How does a small helical protein grip a surface where greasy side chains lie among charged ones and exposed backbone? Covering hydrophobic groups is usually favorable, but each polar group covered along with them gives up water and needs a new partner. The tail terminator protein poses this problem across a patch of strands and loops.

The target sequence is: MTLVPPVGPLVAARAYLLDELAARSNPLPVGASPPEGEPGSYALLSRPGSNKDVFLGHYLIRVRVFDSDVVRLERNADLLHGLLCGANHRKVHTPEGDVWITGATHHYGPADLDDPDVPLFGMQAAVFWTIGLKPNRRS

The starting design, a 73-residue minibinder, is: MSISEKIFELIRENFSKKIAEEIIKAFNYIVMQPGMSSEIKNFFLENLKEYVDYEIKDEEIREKIKDLIDELQ

Folding the sequences together gives this model.
Amino acid sequence: MTLVPPVGPLVAARAYLLDELAARSNPLPVGASPPEGEPGSYALLSRPGSNKDVFLGHYLIRVRVFDSDVVRLERNADLLHGLLCGANHRKVHTPEGDVWITGATHHYGPADLDDPDVPLFGMQAAVFWTIGLKPNRRS
Amino acid sequence: MSISEKIFELIRENFSKKIAEEIIKAFNYIVMQPGMSSEIKNFFLENLKEYVDYEIKDEEIREKIKDLIDELQ
């Protein structure tokens, strides 16, 4: 029997972060690609690594934050890293269903990121998420 | 023996060593760890029952494992 995450890990991470940011009245856009226009502040999610046991998926969640204001940048990078670490033992509700974050542990950063293709200051961080897998049922 | 130890014994007897170790590792990580919510524990335990029901052909054995799991819930 094949077991899969109930919802894609990046969909889960985005939904979780947007909910937590909304609860804090923080308008930071979060997505897998840059927002349209020329935003002065945004965050990008990616999943550079994964590994899977029978019932547990292990995913590296990377966030890159960009901002024209270095103080706001550091504040948002620290916040997003802390939120991703704080997902431990949480149920994340998404439009595609619920996801159980059975573990969340620090991996890297926040640290300065120099991306010559982005005309903003940048920082990045990464957190390991462990997600409960479910049977991939026919139907 | 505890309920969990009875489940582990049956898992070891009915799965390969690798699969049994991964099941038991996940079980200990989710069910036995203090601070895990009952919702996460139940999610795992329901999925384990479905896995056992699909993978174990001997009806007596899979029903015994599921009954033991139900006692944890």

All structures and binding outcomes here are computer predictions, not measurements. The binder meets the target with its second and third helices and the loop between them. Each mutant is compared with the parent sequence, the best design so far.

The first mutant is Tyr29Glu. The tyrosine, in helix 2, rests on the target's Leu56 and Thr102 and hydrogen-bonds to the Thr102 backbone. The change is predicted to improve binding and enters the parent sequence. Glutamate only grazes Leu56, but the binder's Ile19 now reaches target Val54, and its Gln33 reaches His89. Removing the ring may let the helix settle differently.

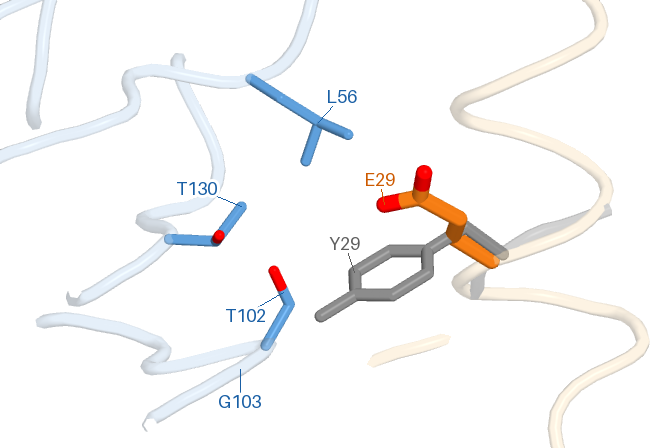
Tyr29Glu near target Leu56, Thr102, Gly103 and Thr130, with the old side chain gray, the new one orange and the target's residues blue. The close-ups each come from a single predicted structure, whose polar contacts are dashed; the text counts only contacts that most of the models share.

Glu50Asp/Tyr51Thr alters neighbors in helix 3. Glu50 lies against the target's Pro135 and Arg137, forming a salt bridge with the latter, while Tyr51 covers Met1, Leu3, Val54 and Phe55. Predicted binding is much weaker, and the parent stays. No reliable bound arrangement emerges. Threonine probably cannot fill the ring's hydrophobic niche, though this mutant cannot separate the two changes.

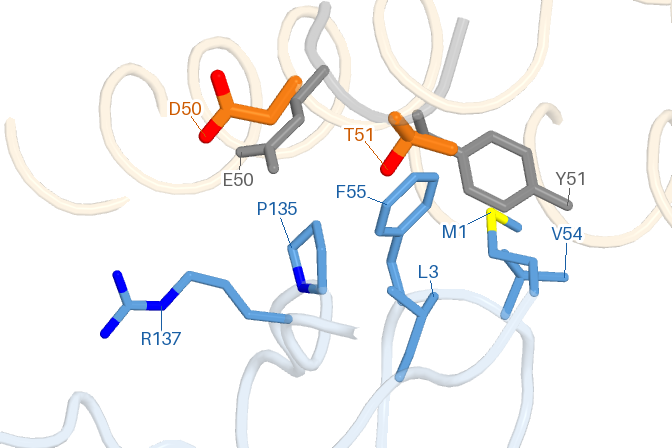
Glu50Asp/Tyr51Thr with target Met1, Leu3, Val54, Phe55, Pro135 and Arg137.

Glu55Ile replaces a helix 3 glutamate that hydrogen-bonds to the backbone of target Met1. This is predicted to destabilize the complex and is dropped. Isoleucine finds no lasting contact, and the binder's Tyr51 also loses Met1. An acid may suit this spot because the modelled target chain begins here, and an amino terminus is typically positive.

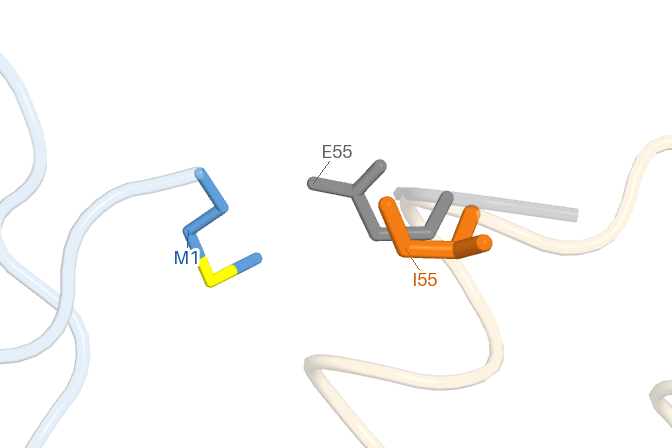
Glu55Ile beside target Met1.

Phe8Lys changes a helix 1 residue that has no persistent contact with the target. Predicted binding is improved, and Lys8 is carried forward. The lysine makes no steady contact either, so the interface does not explain the gain.

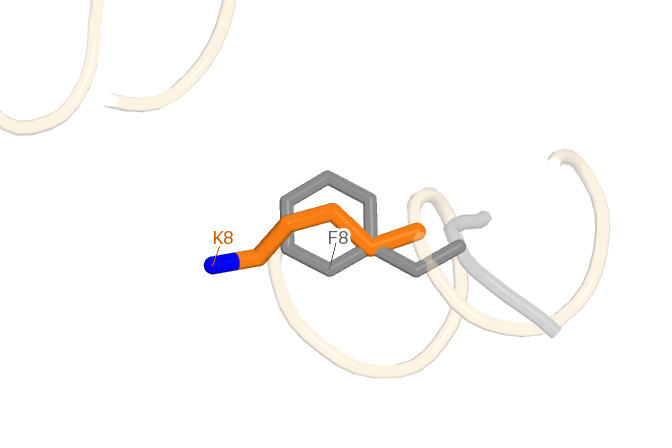
Phe8Lys, with no target residue near enough to be drawn.

Glu55Arg reverses the charge of the side chain bonded to the target's Met1 backbone. The mutant is predicted to impair binding, so glutamate remains. Arginine has no stable partner. The binder's Tyr54 picks up a hydrogen bond to that backbone, but its Ile19 leaves target Val54. The outcome fits a preference for an acid here.

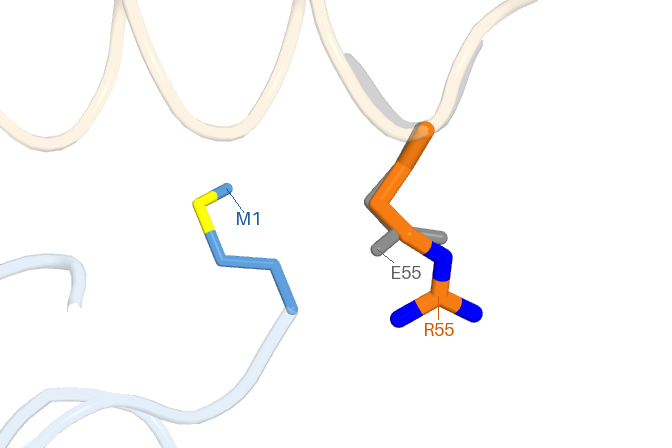
Glu55Arg beside target Met1.

Glu50Asp, now alone, shortens the residue that touches target Pro135 and pairs with Arg137. Predicted binding is weaker, and the change is set aside. Aspartate keeps the salt bridge but lies against Arg137 instead of Pro135, so reach may matter as well as charge. The loss is smaller than with Glu50Asp/Tyr51Thr, which suggests that Tyr51Thr added to that setback, although the parents differ.

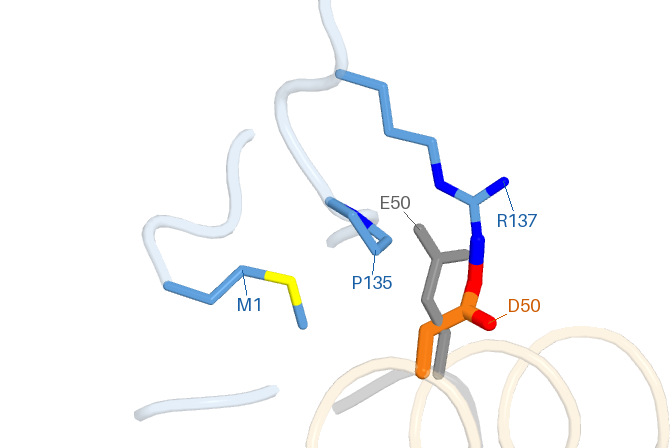
Glu50Asp with target Met1, Pro135 and Arg137.

Phe44Asn removes a helix 3 ring that sits against the target's Phe55. It is predicted to stabilize the complex, and the mutant becomes the parent sequence. Asparagine hydrogen-bonds to target Thr102. Helix 2 also rearranges its contacts: Ile19 and Glu22 release target Val54, Ile23 takes it up, and Lys25 and Ala26 close against Asp53. A smaller, polar side chain seems to satisfy the threonine while allowing a better fit nearby.

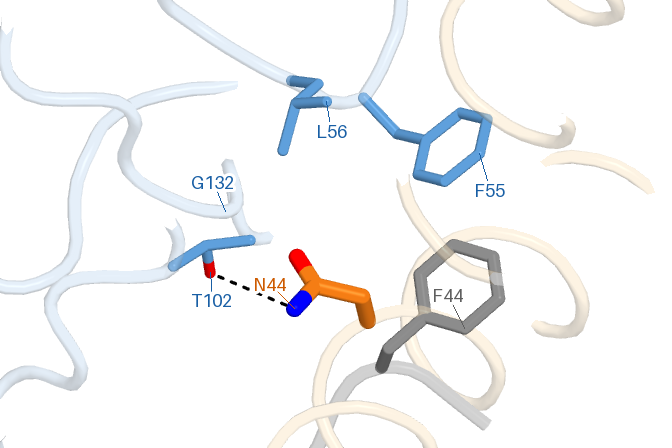
Phe44Asn among target Phe55, Leu56, Thr102 and Gly132.

Glu39Met/Asn47Asp makes two changes in helix 3. Glu39 leans on target Trp100, while Asn47 touches Lys134 and hydrogen-bonds to the Leu133 backbone. Predicted binding is sharply reduced, and neither change is kept. The binder shifts, and methionine merely brushes Thr102. Aspartate meets Pro135 and forms salt bridges with Lys134 and Arg137, but the backbone bond is gone, as is the bridge from binder Lys25 to target Asp53. Either change could be responsible, and the new ion pairs do not compensate.

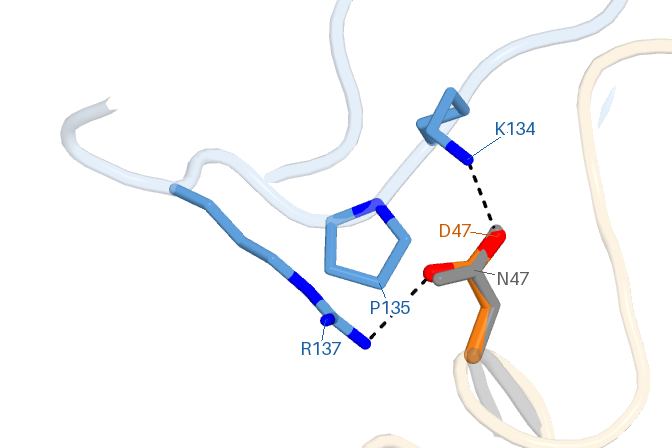
Asn47Asp with target Lys134, Pro135 and Arg137, the old binder superimposed on the new pose.

Ala26Arg enlarges a helix 2 residue nestled against target Asp53, Phe55 and Leu56. The change is predicted to impair binding severely and is discarded. The mutant has no convincing docked position. Although arginine could in principle pair with Asp53, there is probably no room for it where the helix comes so close.

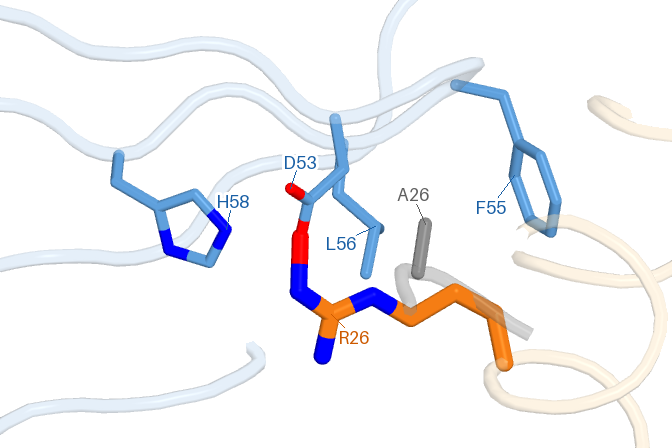
Ala26Arg with target Asp53, Phe55, Leu56 and His58.

Glu55Trp puts a large ring in place of the acid that bonds to the target's Met1 backbone. Predicted binding is far weaker, so the parent stands. The binder moves, with tryptophan lying on target Phe55 and Leu56 and hydrogen-bonding to the Leu133 backbone, while binder Glu22 and Ala26 lose their packing against Asp53. The ring's new contacts apparently come at the expense of the original fit.

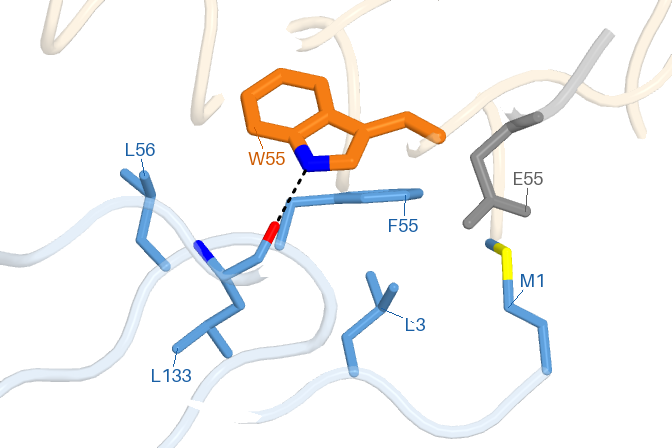
Glu55Trp with target Met1, Leu3, Phe55, Leu56 and Leu133, the old binder superimposed on the new pose.

Glu22Gln/Ile30Val makes two conservative changes in helix 2. Glu22 presses against the like-charged target Asp53, and Ile30 touches Leu56. Predicted binding is stronger, and both join the parent sequence. Each new residue keeps the same partner, but glutamine carries no charge. Relief of repulsion is a plausible reason, though neither change is tested alone.

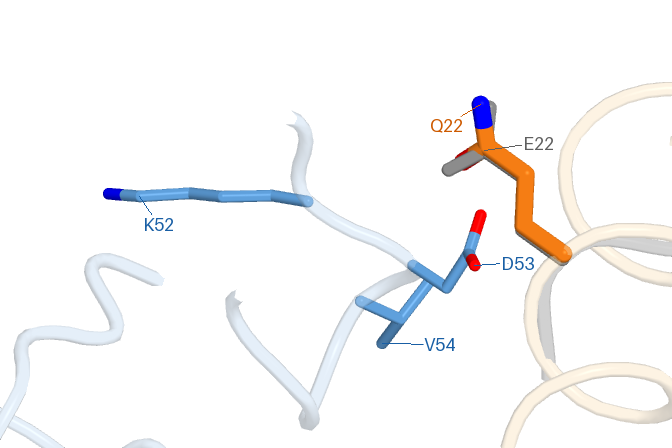
Glu22Gln beside target Lys52, Asp53 and Val54.

Asn44Phe restores the starting residue, replacing the asparagine that hydrogen-bonds to target Thr102. This is predicted to destabilize the complex greatly, and Asn44 is retained. The ring returns to target Phe55, the hydrogen bond disappears, and binder Lys25 and Ala26 no longer nestle against Asp53. The reversal supports the idea that position 44 influences how helix 2 sits.

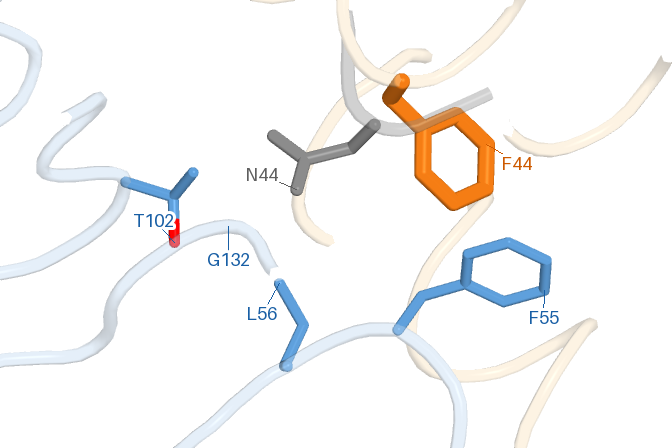
Asn44Phe among target Phe55, Leu56, Thr102 and Gly132.

Leu48Ile swaps in an isomer for the helix 3 leucine resting on target Phe55. Predicted binding is greatly reduced, and leucine stays. Isoleucine still touches Phe55, but binder Gln22 and Lys25 lose their packing on Asp53. Binder Glu29 gives up a hydrogen bond it has by now formed with target His58 and comes close to the negative Asp53. Branching nearer the backbone may be enough to disturb the fit.

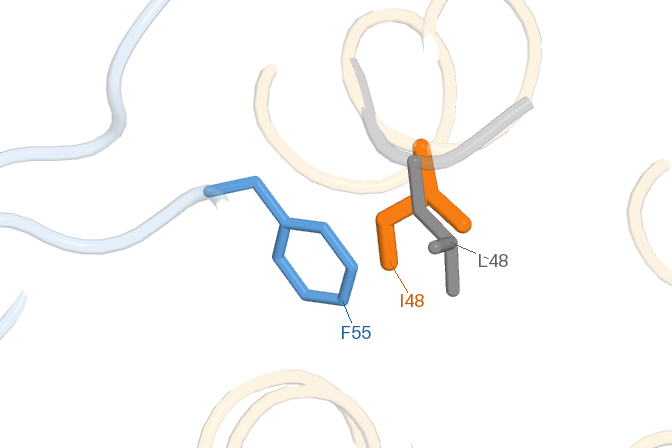
Leu48Ile against target Phe55.

Phe43Arg replaces a helix 3 ring spanning the target's Trp100, Gly132 and Lys134. Predicted binding is weaker, and the parent is left as it is. Arginine keeps only Trp100. A flat, nonpolar ring likely covers this stretch better, without bringing a positive charge toward Lys134.

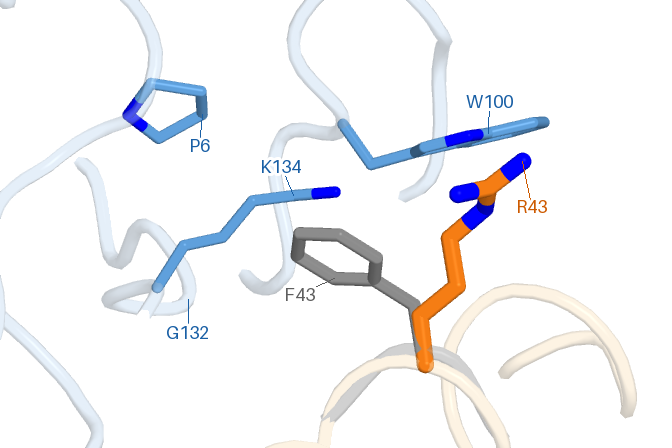
Phe43Arg with target Pro6, Trp100, Gly132 and Lys134.

Glu55Tyr exchanges the acid bonded to the target's Met1 backbone for a phenol. It is predicted to impair binding substantially and is not adopted. Tyrosine both hydrogen-bonds to that backbone and lies against Met1, yet binder Gln22 leaves target Asp53 and Glu29 approaches its like charge. The hydrogen bond alone seems insufficient, as every replacement tried here lacks glutamate's charge.

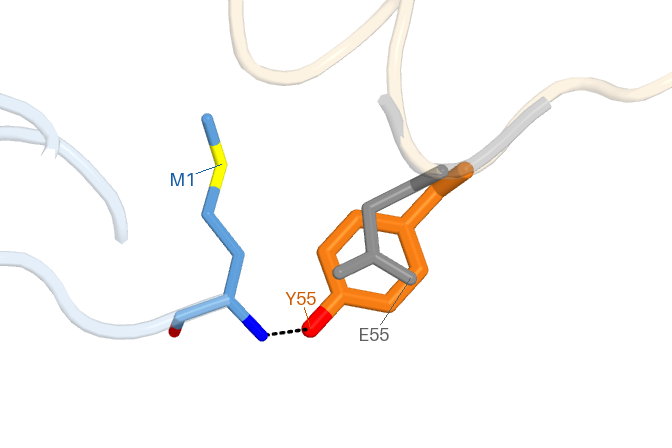
Glu55Tyr beside target Met1.

Glu50Arg reverses the charge of a residue that, in the current parent, contacts only target Pro135. Predicted binding is reduced, so Glu50 stays. Arginine still touches the proline, but binder Phe43 loses target Lys134 and Tyr51 loses Met1. A positive side chain may be unwelcome near Lys134 and Arg137. Together with the aspartate result, this suggests that both length and charge count.

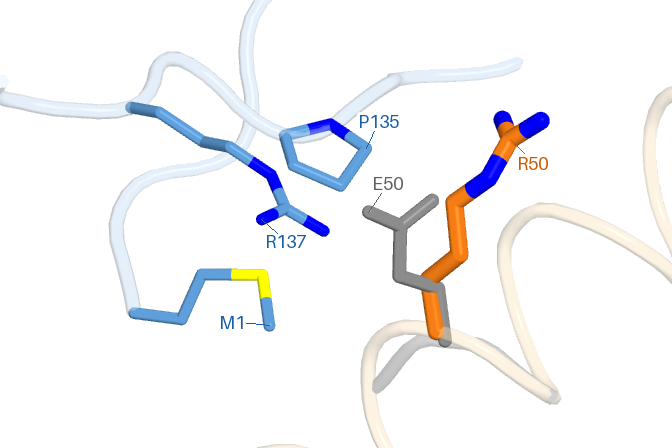
Glu50Arg with target Met1, Pro135 and Arg137.

The best design carries Phe8Lys/Glu22Gln/Tyr29Glu/Ile30Val/Phe44Asn. Its interface is modelled with confidence, and its predicted binding is much stronger than that of the starting design.

Its sequence is: MSISEKIKELIRENFSKKIAEQIIKAFNEVVMQPGMSSEIKNFNLENLKEYVDYEIKDEEIREKIKDLIDELQ

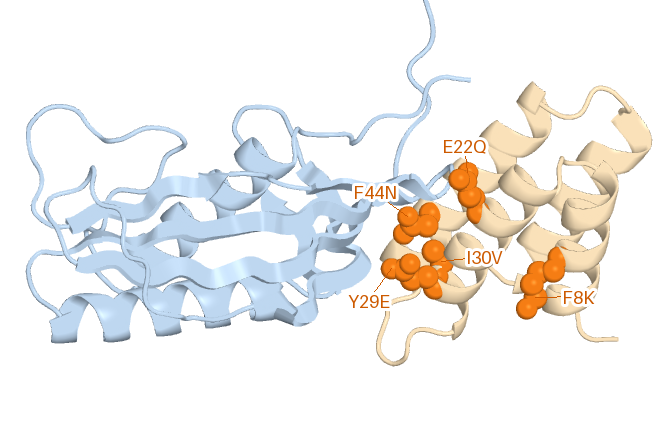
The whole final complex, with the target pale blue, the binder pale orange and side chains that differ from the start as orange spheres.

For this target, the predictions favor nonpolar side chains of particular shapes in the binder: a small Ala26 against the target's Asp53, Phe55 and Leu56, Leu48 on Phe55, and Phe43 across Trp100, Gly132 and Lys134. Binder Tyr51 covers target Met1, Leu3 and Val54, though it is never changed alone.

Among these, the predictions favor well-placed polar groups. Binder Asn44 bonds to target Thr102, Glu29 to His58 and Thr130, and Asn47 to the Leu133 backbone. Glutamate is preferred at binder position 50, by target Pro135, and at 55, by Met1. Beside target Asp53, the best design places a neutral Gln22 and a positive Lys25.

The predictions argue against bulk at binder position 26, an aromatic ring at 44, isoleucine at 48, arginine at 43 or 50, and giving up the acid at 55. They favor preserving the fit of both contacting helices over adding a salt bridge or ring contact that displaces the binder.